# Minibinder design against a bacterial ABM domain protein

The target is a bacterial protein containing an ABM domain, and the binder is a helical miniprotein of 63 residues.

Target sequence: MAFVVAATWKAKEGEEKRVEETIRIMTPLSRAEEGNLFYQAQVSPEDPRTFFLYEQYVDEAGYEAHKATSYFQENVFDYIIEYLEERSVKTYTTIDV

Starting binder sequence: GMTLEEFENELRAILDKYPVLSEEAYDEFEKLVARAAEENPSEDFIAEVLKIFFRLTDEARAR

Co-folded model of the target and the binder:
Amino acid sequence: MAFVVAATWKAKEGEEKRVEETIRIMTPLSRAEEGNLFYQAQVSPEDPRTFFLYEQYVDEAGYEAHKATSYFQENVFDYIIEYLEERSVKTYTTIDV
Amino acid sequence: GMTLEEFENELRAILDKYPVLSEEAYDEFEKLVARAAEENPSEDFIAEVLKIFFRLTDEARAR
Repeated sequence: MAFVVAATWKAKEGEEKRVEETIRIMTPLSRAEEGNLFYQAQVSPEDPRTFFLYEQYVDEAGYEAHKATSYFQENVFDYIIEYLEERSVKTYTTIDV
Repeated sequence: GMTLEEFENELRAILDKYPVLSEEAYDEFEKLVARAAEENPSEDFIAEVLKIFFRLTDEARAR
């Protein structure tokens, strides 16, 4: 069973490259976390301002640890959020079949 | 492992060589940050690396 995070980031107009750069830098750091099982960002082919981040963690505590890192707190909340028009986060757990 | 001074020097070299919004700069930033995190996986070090990264790239964009 994995804890799933599905996040959508919509960049403000003209900020698409900034958002992409931030995602490209954060991805290897997130993948290196012990609690991370999967981390992949996607950009919408229909709207280059819309990014989808698909993440899986060993459990909810793994995701809470990701959010508690100094680099997540400082770089997401202190930096990129000011360049997002919209941000949503939804969580799930896997149906193990 | 890599120090903050070494990271900043290498980042400045990338910014001197490539436009900050170019694909070449993106590729080099990604490699540099990944290497820094590999050489010094300390959470505090990585946070400082990213502060330097965003500060310098924002300055370059403003030019």

The site is mostly helical and draws on two stretches of the target. One runs from K17 to L29 and mixes charged residues (R18, E20, E21, R24) with nonpolar ones (I25, P28). The other runs from T69 to Y83 and includes S70, Y71, E74, N75 and Y79.

All structures and shifts in binding described here are computational predictions, not experimental observations. Each mutant is made from the parent sequence, meaning the best design up to that point, and is compared with it. Changes are always in the binder.

## E43H and T57K

The pair E43H and T57K, both in helix 3, is computed to be unfavorable. The changes remove an acid and add a base, making the binder less negative. Neither the starting design nor the mutant has a reliable placement on the target, so contacts cannot explain the difference. The starting design remains the parent sequence.

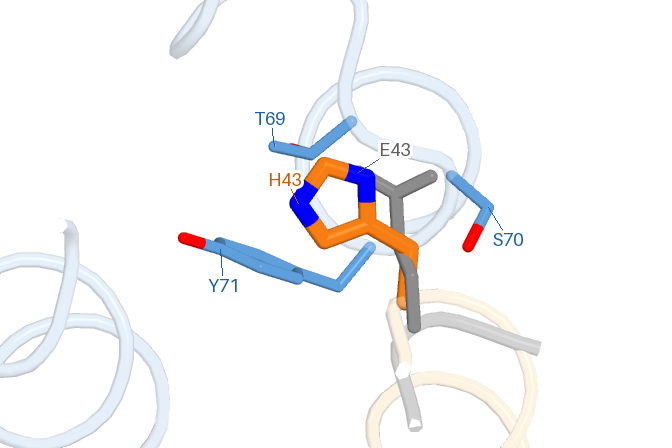
E43H near target T69, S70 and Y71, with the old side chain in gray, the new one in orange and target residues in blue. These views use one predicted model apiece and draw its polar contacts as dashes; the description keeps to bonds found in a majority of the models.

## Y26R and D58L

Combining Y26R in helix 2 with D58L in helix 3 is computed to be unfavorable. An aromatic ring gives way to a long cation and an acid to a nonpolar group. The binding mode stays uncertain, and neither change is kept.

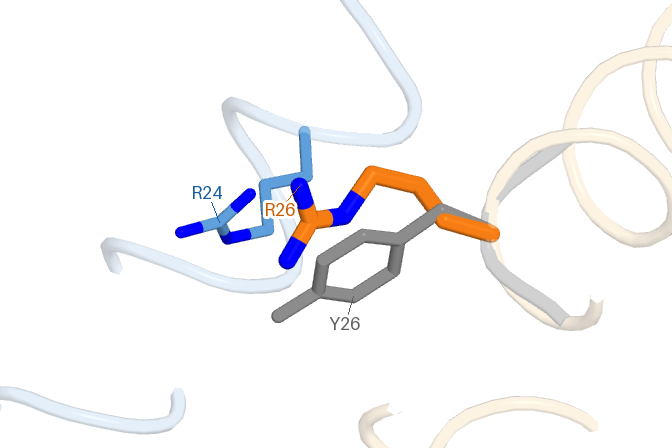
Y26R and target R24, with the old binder superimposed on the new pose.

## E23D, E30K and R61K

This mutant carries E23D and E30K in helix 2 and R61K in helix 3, and its computed effect is unfavorable. It shortens one acid, reverses the charge of another and exchanges one base for another. There is still no dependable interface to interpret, and the parent sequence stands.

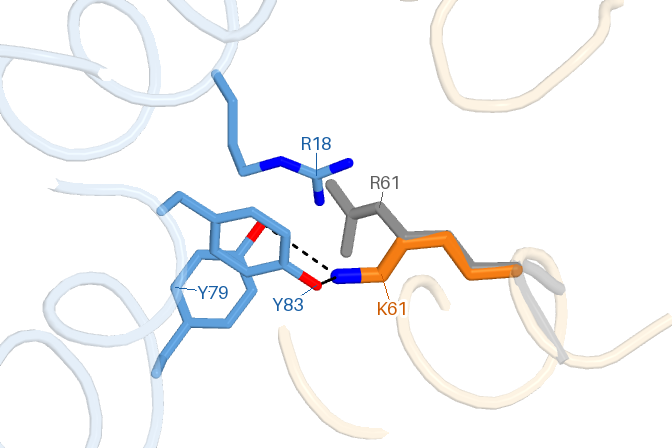
R61K with target R18, Y79 and Y83, the old binder overlaid on the new pose.

## E43S and F53W

In helix 3, E43S and F53W together are computed to be unfavorable. A small hydroxyl side chain at 43 and a larger ring at 53 leave the binder's position unresolved, so the cause is unclear. Both are dropped.

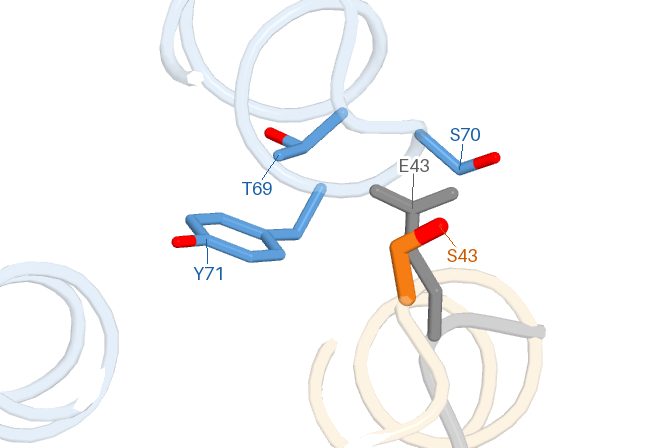
E43S beside target T69, S70 and Y71.

## Y26M and E43D

Making Y26M in helix 2 and E43D in helix 3 is computed to be strongly favorable. The binder now takes up a well-defined position spanning both stretches of the site. Its M26 lies against target E21 and R24, while its D43 rests on target T69 and S70 and hydrogen bonds to the backbone and side chain of S70.

Flexible methionine may fit along the carbon portions of those charged side chains better than a rigid ring does. Aspartate, one carbon shorter than glutamate, may hold its carboxylate at a better distance for hydrogen bonding. The credit cannot be divided between the two changes, and both enter the parent sequence.

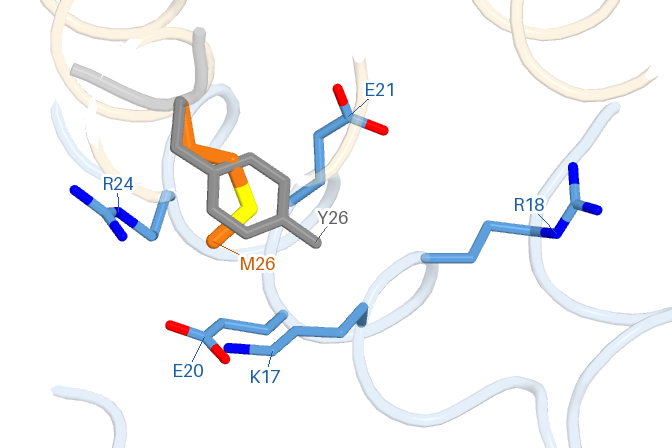
Y26M among target K17, R18, E20, E21 and R24.

## N9R

The single change N9R is computed to be roughly neutral. Position 9 lies in helix 1, where neither asparagine nor arginine keeps a lasting contact with the target, which probably explains the indifference. The parent sequence retains N9.

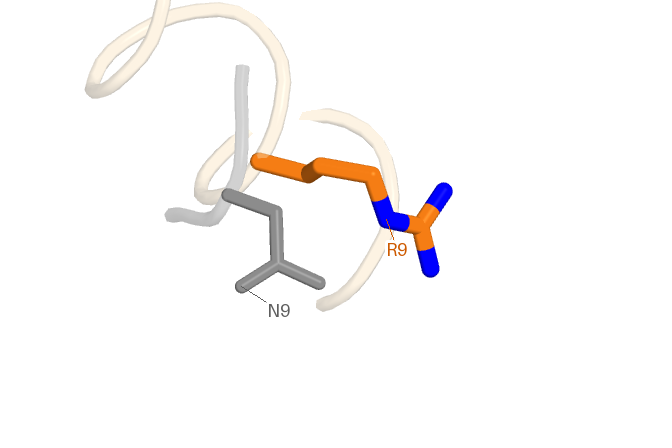
N9R, with no target residue near enough to draw.

## F29W and I46V

Together, F29W in helix 2 and I46V in helix 3 are computed to be strongly unfavorable. In the parent sequence, F29 touches target E21, and I46 sits against target L29 and Y71. The mutant no longer docks in a defined way. Tryptophan may be too bulky, or valine too short to fill the nonpolar patch, or both. Neither is carried forward.

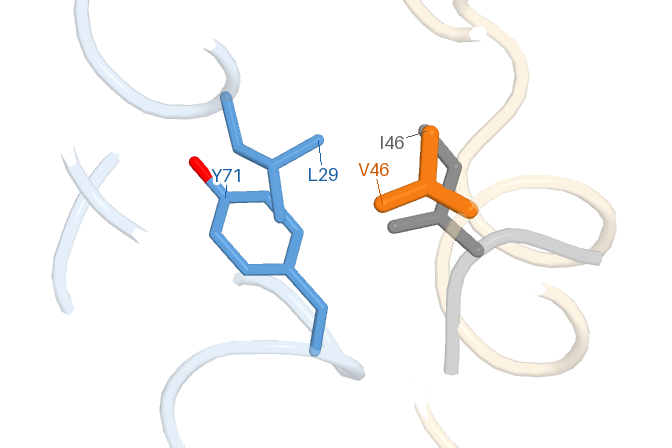
I46V with target L29 and Y71.

## D43Q, K51T and F54Q

The helix 3 changes D43Q, K51T and F54Q are computed to be highly unfavorable as a set. Beforehand, binder D43 hydrogen bonds to target S70, binder K51 lies against target E74, and binder F54 meets target I25, N75 and Y79. Afterward, the binder cannot be placed reliably. Removing a carboxylate, a long basic side chain and an aromatic ring probably weakens several parts of the interface at once, though their separate costs are unknown. The parent sequence is unchanged.

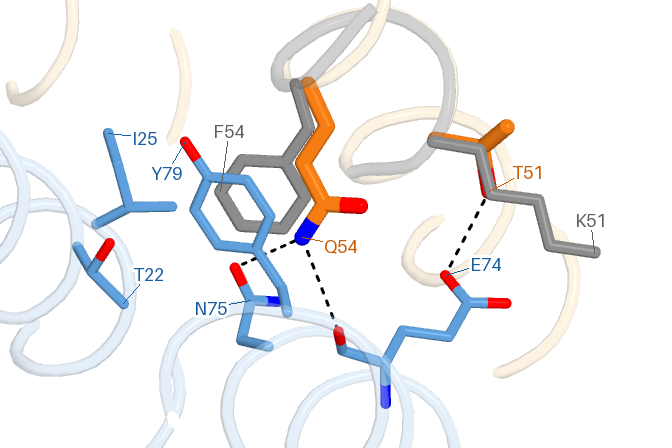
F54Q and K51T with target T22, I25, E74, N75 and Y79.

## T57Y

On its own, T57Y in helix 3 is computed to be favorable. The threonine only grazes target E21, whereas the tyrosine reaches target R18. Aromatic rings pair well with arginine, which may account for the gain.

The surrounding interface also adjusts. The backbone of binder L21 gains a hydrogen bond to target K17, and binder R61 trades packing against target R18 for a salt bridge with target E15. Binder V33 and L50 lose touch with target L29. Y57 joins the parent sequence.

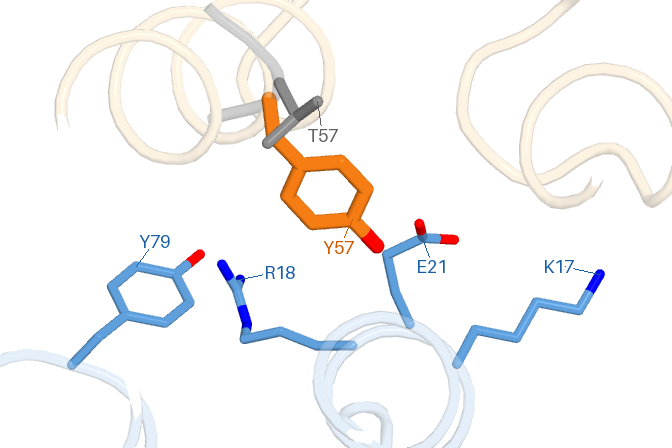
T57Y near target K17, R18, E21 and Y79.

## Y57E and R61K

For Y57E with R61K, both in helix 3, the computed outcome is strongly unfavorable. Position 57 loses its packing against target R18 and puts a negative charge beside target E21. At 61, lysine keeps neither the arginine's salt bridge to target E15 nor its hydrogen bond to the backbone of target G14, yet it stays near the positive target R18. The backbone hydrogen bond from binder L21 to target K17 also disappears. Added repulsion and lost polar bonds are plausible causes, and the mutant is set aside.

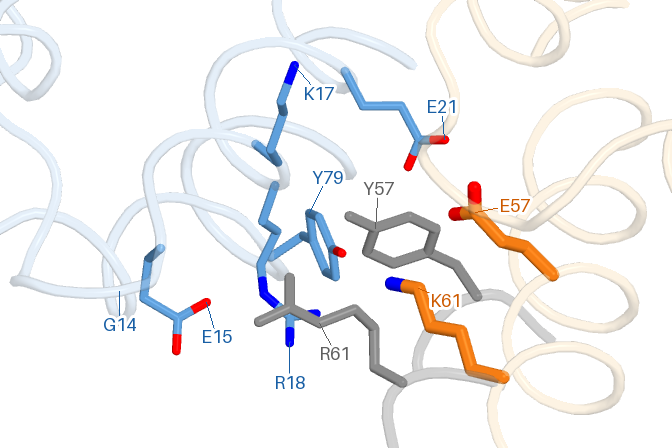
R61K and Y57E with target G14, E15, R18 and E21.

## L21E, E30V and S42D

A mutant with L21E and S42D in loops and E30V in helix 2 is computed to be favorable. The binder's new E21 still lies against target K17, where its negative charge may help, although the backbone hydrogen bond is gone. Position 30 gives up a salt bridge with target R24 for a nonpolar contact with target P28. Position 42 has no persistent partner before or after.

Elsewhere, binder D44 gains a hydrogen bond to target S70, and binder L50 returns to target L29. Binder E23 loses both its proximity to the like-charged target E20 and its salt bridge with target R24. No single change can be credited, and all three pass into the parent sequence.

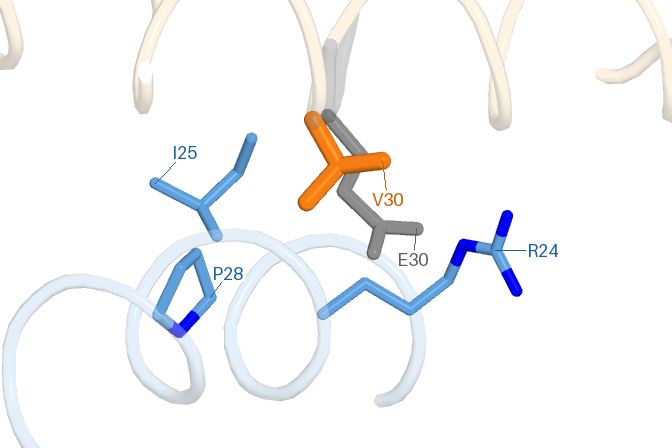
E30V beside target R24, I25 and P28.

## F53Q and Y57T

Pairing F53Q with Y57T in helix 3 is computed to be favorable. Both aromatic rings lie against target E21 in the parent sequence, and both replacements hydrogen bond to it. Binder Q53 also preserves the contact with target I25, while position 57 lets go of target R18. Among other shifts, binder E23 regains its salt bridge with target R24, and binder D43 loses its bond to the side chain of target S70.

An amide and a hydroxyl probably satisfy the target carboxylate better than the rings do. Tyrosine is preferred at 57 when F53 is present, so the value of threonine may depend on Q53, or Q53 may outweigh a cost at 57. This mutant becomes the parent sequence.

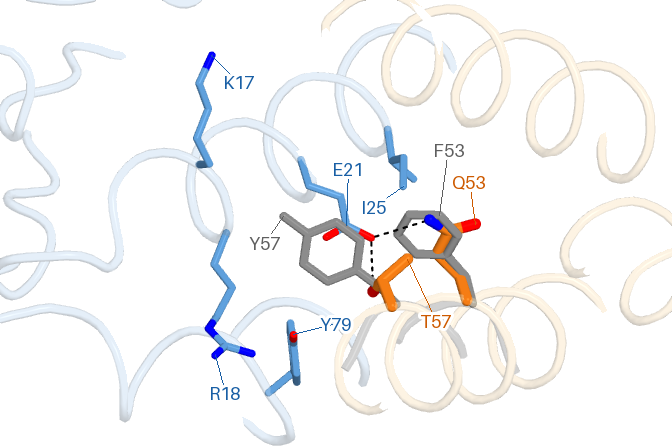
Y57T and F53Q with target K17, R18, E21, I25 and Y79.

## M26Q, D44N and F54M

M26Q in helix 2, combined with D44N and F54M in helix 3, is computed to be unfavorable. Binder Q26 adds a hydrogen bond to target E21 but loses contact with target K17. Binder N44 only brushes target S70, to which the aspartate hydrogen bonds. Binder M54 keeps target Y79 and picks up E74, but lacks the ring's contacts with target T22 and N75. The losses appear to outweigh the gains, so the parent sequence stays.

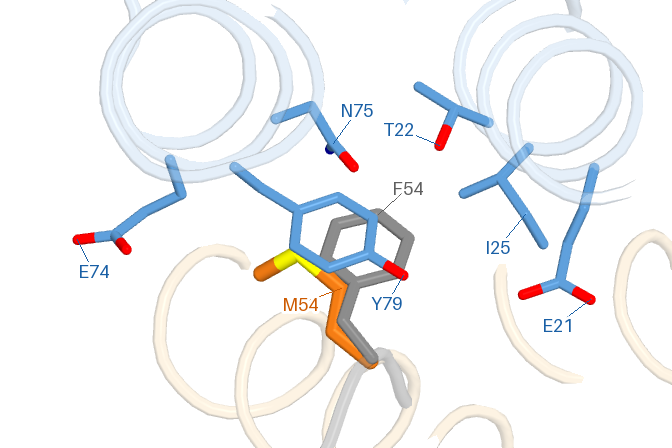
F54M among target T22, I25, E74, N75 and Y79.

## D58E

Lengthening an acid in helix 3 through D58E is computed to be unfavorable. Both residues form a salt bridge with target R18, and both touch and hydrogen bond to target Y79. Farther away, binder D43 shifts its contacts from target Y71 toward S70. The contacts do not explain the result, though glutamate may pay more in flexibility to make the same bonds. D58 is retained.

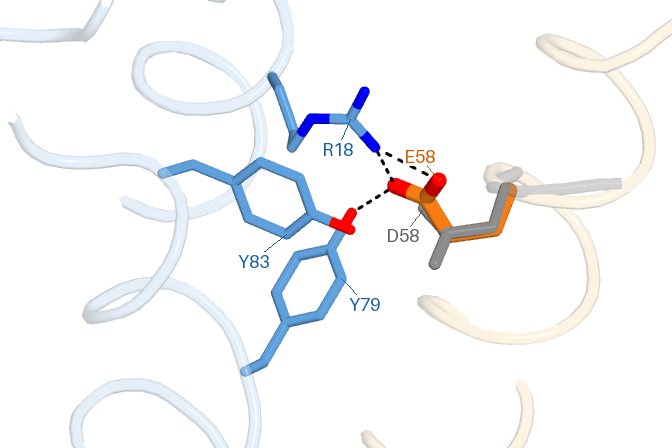
D58E with target R18, Y79 and Y83.

## M26F and V30L

The helix 2 pair M26F and V30L is computed to be strongly unfavorable. In the parent sequence, M26 spans target K17, E21 and R24, and V30 now also leans on target R24. With larger side chains at both positions, the binder has no clear docking arrangement. Crowding around target R24 is a possible cause, and neither change is kept.

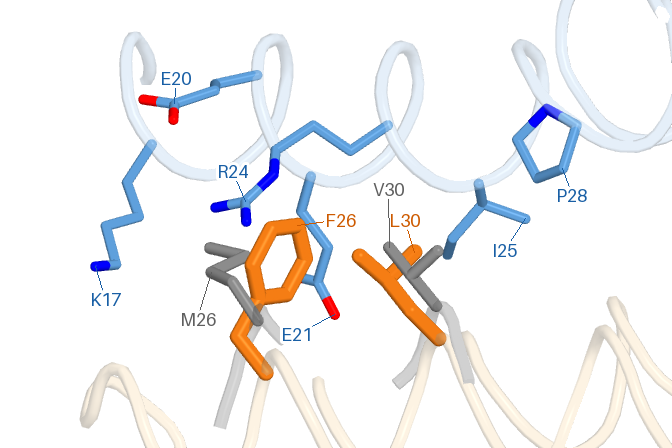
M26F and V30L near target K17, E21, R24, I25 and P28.

## E21M, E23L and Q53M

With E21M in a loop, E23L in helix 2 and Q53M in helix 3, the computed result is highly unfavorable. Before the changes, binder E21 touches target K17, binder E23 forms a salt bridge with target R24, and binder Q53 hydrogen bonds to target E21. The mutant's placement is uncertain. Its nonpolar side chains cannot supply that charge pairing or hydrogen bond, which probably costs more than is saved by removing an acid near target E20. The parent sequence stands.

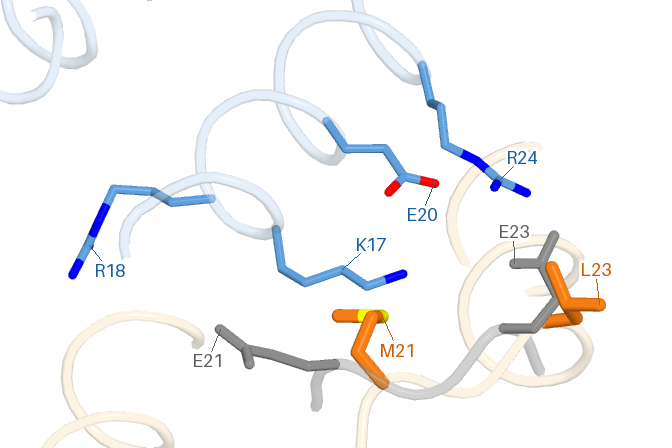
E21M and E23L with target K17, R18, E20 and R24, the mutant superimposed on the earlier design's pose.

## The final design and what the target prefers

The best design is the one produced by F53Q and Y57T. It differs from the start by L21E, Y26M, E30V, S42D, E43D and F53Q, a set computed to be strongly favorable, and its interface is predicted with confidence.

Final binder sequence: GMTLEEFENELRAILDKYPVESEEAMDEFVKLVARAAEENPDDDFIAEVLKIQFRLTDEARAR

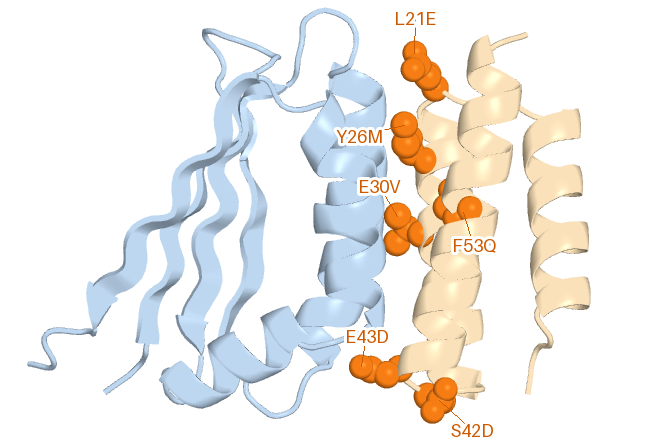
The whole final complex, with the target in pale blue, the binder in pale orange and side chains that differ from the start as orange spheres.

The predictions favor an interface carried by binder helices 2 and 3. On helix 2, they favor flexible methionine at 26 across target K17, E21 and R24, with phenylalanine at 29 and compact valine at 30. Acids at binder positions 23 and 27 pair with target R24, and another at loop position 21 lies against target K17.

On helix 3, the favored pattern begins with aspartates at 43 and 44 that hydrogen bond to target S70. Nonpolar binder residues I46 and L50, with V33 from helix 2, cover target I25, L29 and Y71, while binder F54 meets target T22, N75 and Y79. Neutral hydrogen bond donors at 53 and 57 and an arginine at 61 surround target E21. At 58, aspartate is preferred to glutamate opposite target R18 and Y79.

The predictions argue against extra bulk at binder positions 26, 29 and 30, trimming the side chains at 46 and 54, an acid at 57, and nonpolar replacements at 21, 23 and 53. These cautions come from changes made in combination, so they are firmer for each group than for any single position.